User: The target is LYR motif-containing protein 9: APLPGAELVQTPLQLYRYLLRCCRQLPTKGIQEHYRHAVRQSFRVHSDEDNPERIQQIIKRAIEDADWIMNK
The starting binder is a nanobody, numbered sequentially: EVQLVESGGGVVQPGGSLRLSCAASGFTFEDSPMSWVRQAPGKGPEWVSSISGILGITLYADSVKGRFTISRDNSKNTLYLQMNSLRPEDTALYYCAKERRGKPGTYEYSSQGTLVTVSS

Backbone model:
């Protein structure tokens, strides 16, 4: 399940902070560093998105992705 | 409706490389974690690698770490496995699989598989 506070994430900055909270749940430092790299890359790839509906969709999907990796 | 069609298998010498592809349709590919699984003759399925959806987080079995690279191209709905430094023990039927939402490690759809044979 998502971490507490996932339902309050509305902005890219809030998403970034949330994903870093998820990072601390991962079992090894190697996986944590890999996760951080992937998060930075994803934010870079989506950095020019300015459609509000698309931004909210990306936020929702990133939260679901983080939940998947935390429960893998 | 969900289809997973893989390609790229074949026979290669030890130390060689192959790239497997898995074309996906019938679901929202970019949202779905995807996996490669292999099954050697006379053995059970062995998880090889997974990649998450939008974040693109990759995981590897220890036996392939450093030699195999999983990737995805969401614009083409295609999953890839680049296999380098192949060894005879990598010989197996390789298939791609879509994980069941909410139950990691449980596959709801799998391709038929492509045979990779590594032999001298």
């Amino acid at each position: 399940a998502p971490l507490p506070g996932a339902e309050l994430v509305q902005t890219p900055l809030q998403l970034y902070r949330y994903l870093l909270r998820c990072c601390r749940q991962l079992p090894t430092k190697g996986i944590q560093e890999h996760y951080r790299h992937a998060v930075r890359q994803s934010f870079r790839v989506h950095s020019d998105e300015d459609n509000p509906e698309r931004i909210q969709q990306i936020i929702k999907r990133a939260i679901e992705d983080a939940d998947w990796i935390m429960n893998k | 409706e969900v289809q997973l069609v893989e390609s790229g298998g074949g026979v290669v010498q030890p130390g060689g490389s192959l790239r497997l592809s898995c074309a996906a349709s019938g679901f929202t590919f970019e949202d779905s974690p995807m996996s490669w699984v292999r099954q050697a003759p006379g053995k059970g399925p062995e998880w090889v690698s997974s990649i998450s959806g939008i974040l693109g987080i990759t995981l590897y079995a220890d036996s392939v770490k450093g030699r195999f690279t999983i990737s995805r191209d969401n614009s083409k709905n295609t999953l890839y496995l680049q296999m380098n430094s192949l060894r005879p023990e990598d010989t197996a039927l390789y298939y791609c699989a879509k994980e069941r939402r909410g139950k990691p490690g449980t596959y709801e759809y799998s391709s038929q598989g492509t045979l990779v044979t590594v032999s001298s």

Model: All structures and binding effects here are computed, not measured.

User: Is the binder mutant with Gly53→Ala and Ile57→Val predicted to bind more strongly?

Model: Yes, it is predicted to bind more strongly. Ala53 keeps the backbone hydrogen bond to target Asp65. The shorter Val57 leaves target Ala38 but retains Tyr35 and Ile69, while binder Leu55 gains target Ala66 and Ile69. The loop may sit more snugly, though neither edit can be credited alone. This mutant becomes the template for further edits.

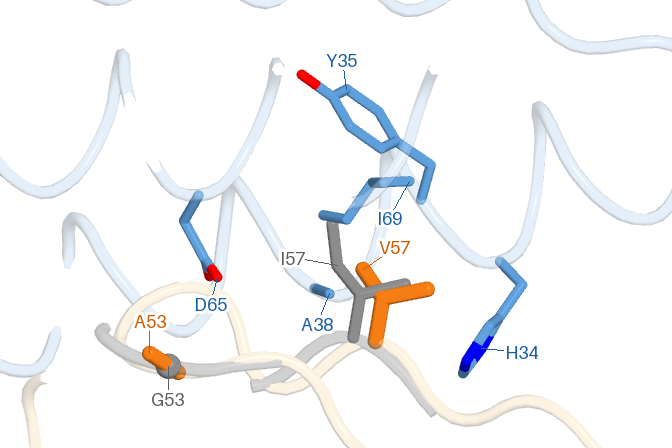
Gly53→Ala and Ile57→Val, old side chains gray and new orange, near target Tyr35, Ala38, Asp65 and Ile69 in blue. In every panel, a dashed line is a polar contact in that particular model; the text follows the consensus of the predictions, so the two can differ.

User: Can you tell me whether Glu99→Arg damages the interface?

Model: Yes, predicted binding suffers badly. Glu99 hydrogen-bonds to target Trp68 and forms a salt bridge with Lys72. The mutant cannot be placed reliably, perhaps because arginine repels that lysine. The template stays.

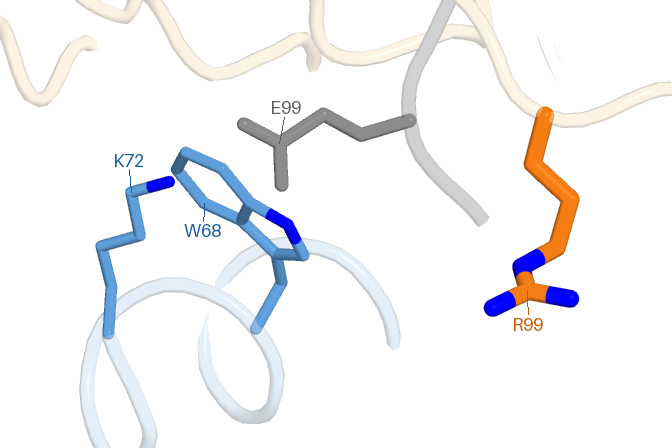
Glu99→Arg, overlaid on the template's pose, with target Trp68 and Lys72.

User: Predict the consequence of Pro104→Asn for target engagement.

Model: Essentially no change is expected. Asparagine gives up proline's contact with target Trp68, still touches Asn71 and Lys72, and adds a hydrogen bond to the Asn71 backbone. The trade seems even, and the template keeps proline.

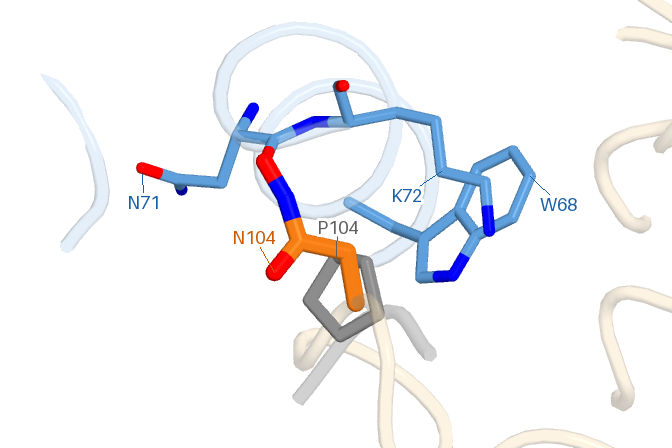
Pro104→Asn with target Trp68, Asn71 and Lys72.

User: Describe the change in predicted affinity from Pro33→Ala.

Model: Predicted affinity falls, so the edit is dropped. Alanine still touches target Trp68, but probably offers its broad ring less nonpolar surface than proline does. Binder Leu55 also loses target Ala66 and Ile69.

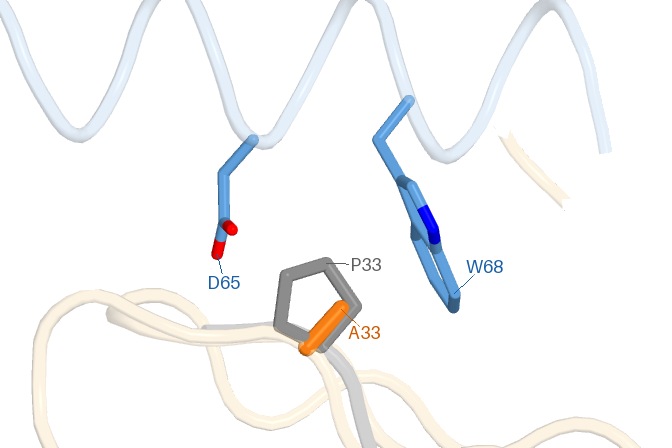
Pro33→Ala with target Asp65 and Trp68.

User: Should Pro33→Ile be avoided?

Model: No, it boosts predicted binding and joins the template. Isoleucine also lies against target Trp68, and its larger hydrocarbon side chain plausibly covers the ring better. Nearby contacts shift too: binder Asp31 gains a salt bridge to target Arg54, while binder Glu30 loses one to target Arg61 and binder Ser50 loses its hydrogen bond to target Lys72.

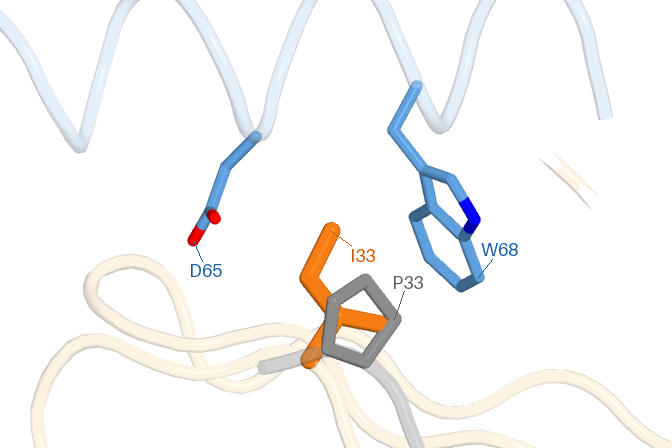
Pro33→Ile with target Asp65 and Trp68.

User: Is the mutant with Leu55→Arg and Glu99→Met worth pursuing for binding?

Model: No, it is predicted to bind far worse, with no dependable pose. In the template, Leu55 nestles against target Leu19, Tyr35 and Val39, and Glu99 hydrogen-bonds to target Trp68. Burying a charge in that hydrophobic patch is probably costly, but either edit could be responsible.

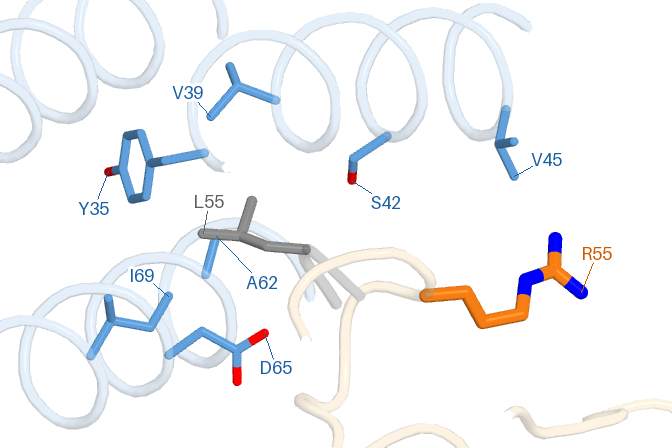
Leu55→Arg, overlaid on the template's pose, with target Tyr35, Val39 and Asp65.

User: Are Ala53→Ser and Arg101→Pro together predicted to strengthen binding?

Model: No, modelled binding is weaker. Serine adds a hydrogen bond to target Asp65, but proline forfeits arginine's salt bridge to target Glu64 and its contact with Arg61. That loss may outweigh the gain, though the edits are not separated.

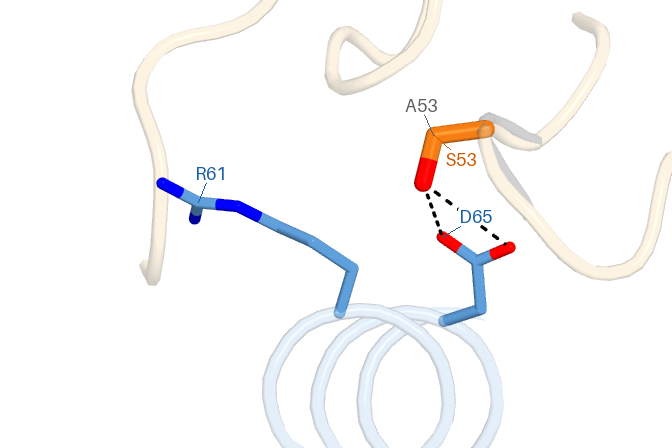
Ala53→Ser with target Arg61 and Asp65.

User: Do Ser52→His and Leu59→Trp damage the interface?

Model: Yes, predicted binding suffers severely, and no trustworthy complex emerges. Ser52 hydrogen-bonds to target Asp65 and touches Trp68, while Leu59 rests on target Trp68 and Lys72. One or both of the bulky new rings may not fit.

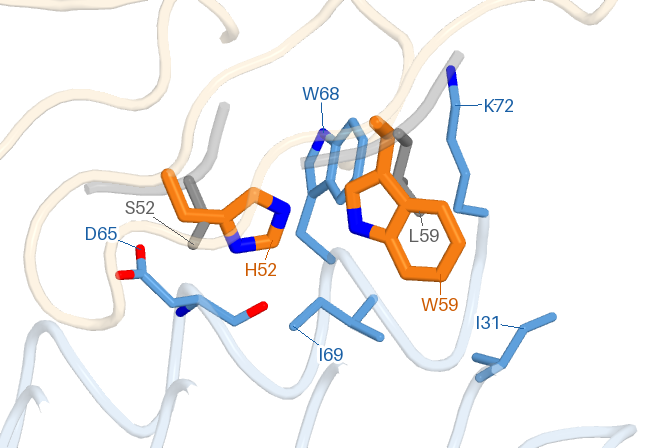
Ser52→His and Leu59→Trp with target Asp65, Trp68, Ile69 and Lys72.

User: What do Asp31→Ile and Gly56→Ser mean for target engagement?

Model: Much weaker engagement is expected. Ile31 still touches target Arg61 but cannot form aspartate's salt bridge to Arg54. Position 56 only grazes target Asp65 either way, although replacing glycine could strain the loop. Binder Val57 and Arg101 also lose their packing against target Tyr35 and Arg61, respectively. Both edits may contribute.

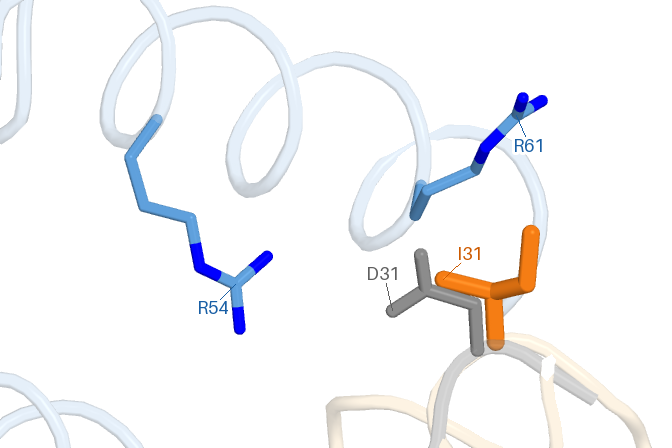
Asp31→Ile with target Arg54 and Arg61.

User: How does predicted affinity change with Val57→Thr?

Model: Predicted affinity falls. Threonine keeps target Ile69 but loses Tyr35, and neighbouring binder Thr58 loses its hydrogen bonds to target His34. Valine and threonine are similar in shape, so the hydroxyl probably suits this nonpolar spot less well than a methyl.

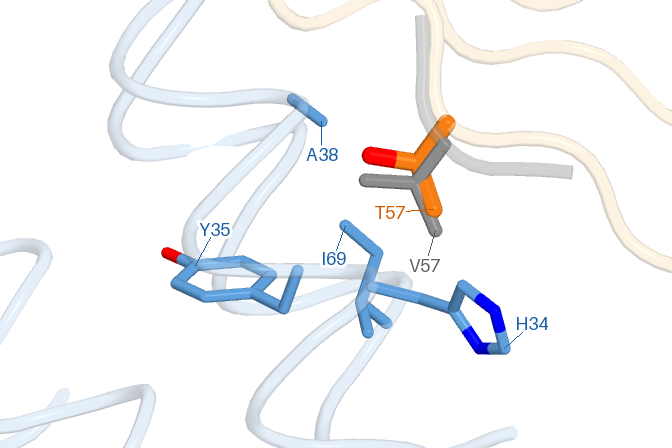
Val57→Thr with target His34, Tyr35, Ala38 and Ile69.

User: Should the combination of Asp31→Gln and Ser52→Phe be avoided?

Model: Yes, predicted binding drops sharply, leaving the binder's placement uncertain. Glutamine lacks the charge that pairs with target Arg54, and phenylalanine may crowd the space serine occupies beside target Asp65 and Trp68. Their separate costs are unknown.

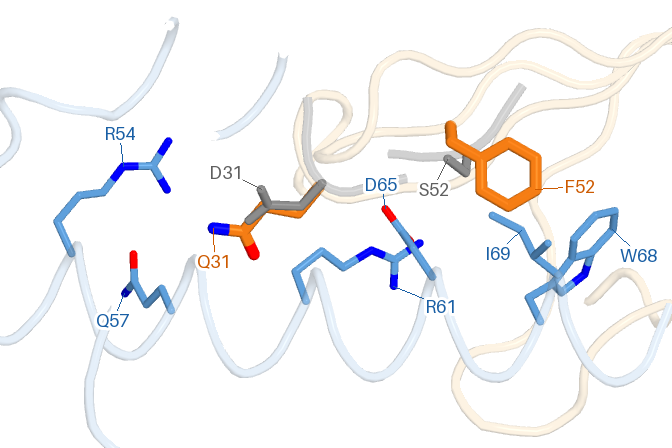
Asp31→Gln and Ser52→Phe with target Arg54, Arg61, Asp65 and Trp68.

User: Is the Ile33→Asn mutant worth pursuing?

Model: No, it is predicted to bind far worse. Asparagine still reaches target Trp68, while binder Ser52 loses its hydrogen bond to target Asp65. Proline, alanine, isoleucine and asparagine all touch the tryptophan, so what seems to matter is how much nonpolar surface they offer it.

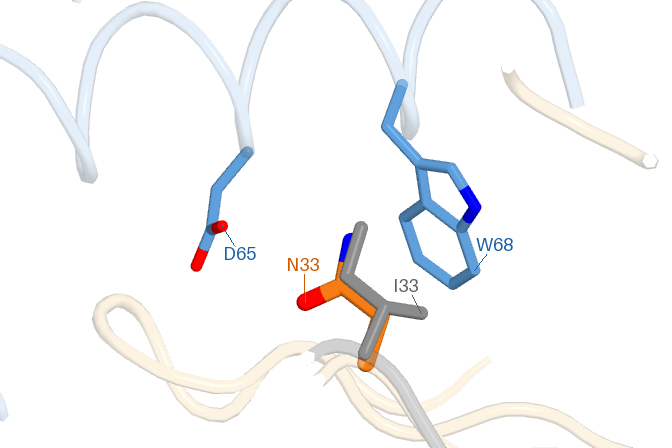
Ile33→Asn with target Asp65 and Trp68.

User: Is the Ser52→Thr mutant predicted to bind more strongly?

Model: Yes, modelled binding is stronger, and this becomes the template. Threonine loses serine's hydrogen bond to target Asp65, yet stays against Asp65 and Trp68 and now reaches Ile69. Its extra methyl plausibly fills a small gap, repaying the lost bond.

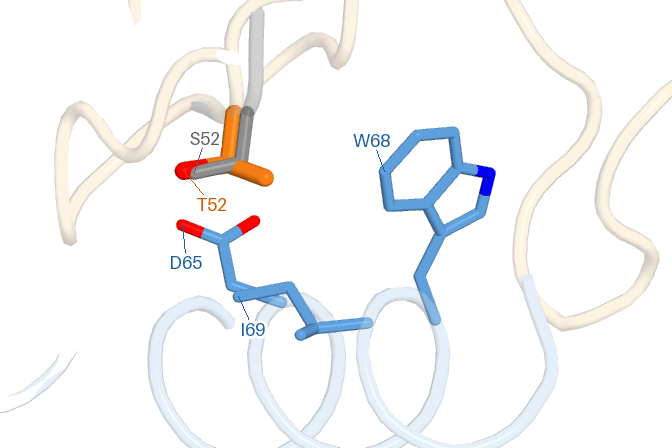
Ser52→Thr with target Asp65, Trp68 and Ile69.

User: Would you say Leu55→His damages the interface?

Model: Yes, predicted binding suffers greatly. Histidine keeps target Leu19 and the backbone hydrogen bond to Asp65, trading Ala66 for Val39 and Ala62. These contacts alone do not explain the drop; a polar ring may be poorly suited to burial here.

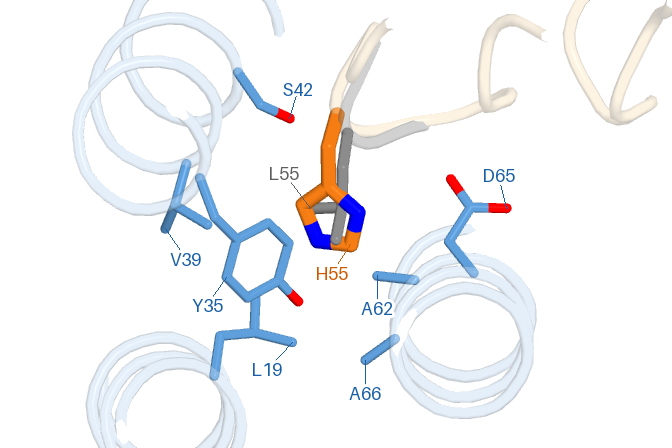
Leu55→His with target Leu19, Val39, Ala62, Asp65 and Ala66.

User: Predict the consequence of Pro104→Asn for engagement, now on the current template.

Model: Again, little change is expected. Proline touches target Trp68, whereas asparagine makes no lasting contact, and binder Glu99 loses its hydrogen bond to that tryptophan. Position 104 appears peripheral, and proline stays.

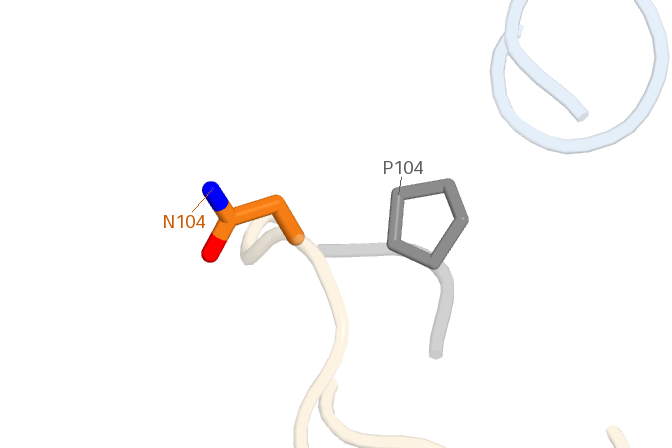
Pro104→Asn, with the template overlaid on the mutant's pose and no target residue near enough to draw.

User: Describe the change in predicted affinity from Thr58→Asn with Arg101→Glu.

Model: Predicted affinity falls. Asn58 loses threonine's hydrogen bonds to target His34. Glu101 pairs with target Arg61 but sits near the like charge of Glu64, reversing arginine's situation, so an unfavorable neighbour remains. Some packing against target Tyr35 and Trp68 also disappears. Neither edit can be blamed alone.

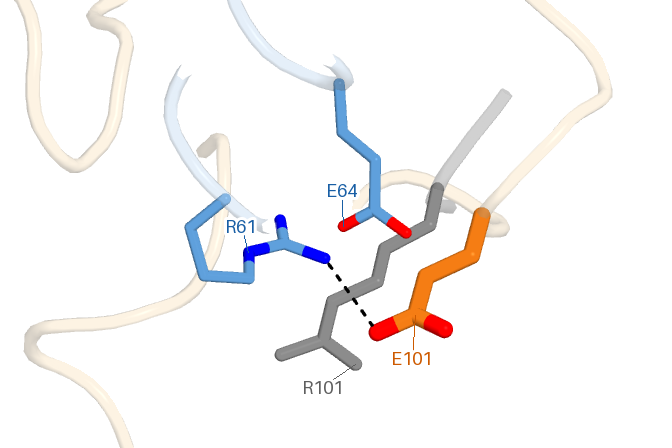
Arg101→Glu with target Arg61 and Glu64.

User: Should Leu55→Asn be avoided?

Model: Yes, predicted binding drops steeply. The backbone hydrogen bond to target Asp65 survives, but leucine's packing against target Leu19, Asp65 and Ala66 is gone. As with histidine, a polar side chain seems a poor substitute in this hydrophobic patch.

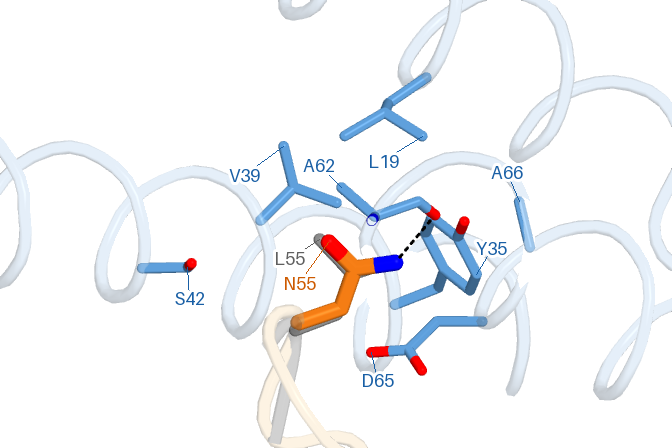
Leu55→Asn with target Leu19, Asp65 and Ala66.

User: Which design is best overall, and what does this target want?

Model: The best carries Pro33→Ile, Ser52→Thr, Gly53→Ala and Ile57→Val. It is predicted to bind far better than the starting nanobody, with a confidently modelled interface.

Its sequence is: EVQLVESGGGVVQPGGSLRLSCAASGFTFEDSIMSWVRQAPGKGPEWVSSITAILGVTLYADSVKGRFTISRDNSKNTLYLQMNSLRPEDTALYYCAKERRGKPGTYEYSSQGTLVTVSS

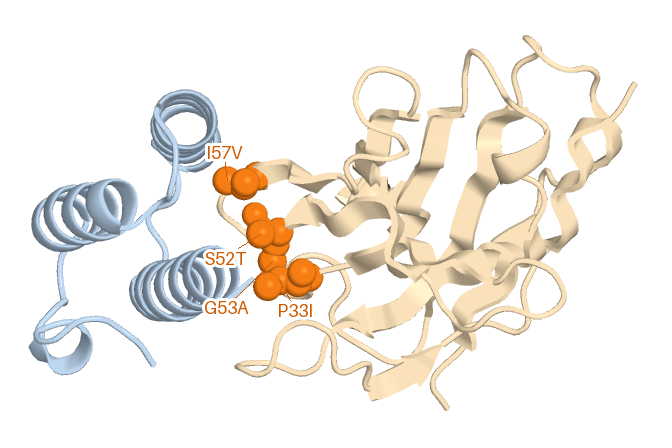
The final complex, target pale blue and binder pale orange, with side chains that differ from the start as orange spheres.

The predictions favor well-fitted nonpolar side chains against the target's helices: binder Ile33 on target Trp68, binder Leu55 against target Leu19 and Ala66, and binder Val57 against target Tyr35 and Ile69. At binder position 52, they favor the small, branched threonine.

They also favor keeping the surrounding polar contacts, though that evidence comes mainly from paired edits and the modelled structure. The backbone of binder residues 53 to 55 hydrogen-bonds to target Asp65, and binder Asp31, Thr58 and Arg101 meet target Arg54, His34 and Glu64, respectively. Binder position 104 accepts proline or asparagine.

The predictions argue against polar replacements at binder positions 33, 55 and 57, alanine at 33, arginine in place of Glu99 and, less certainly, bulky rings at 52.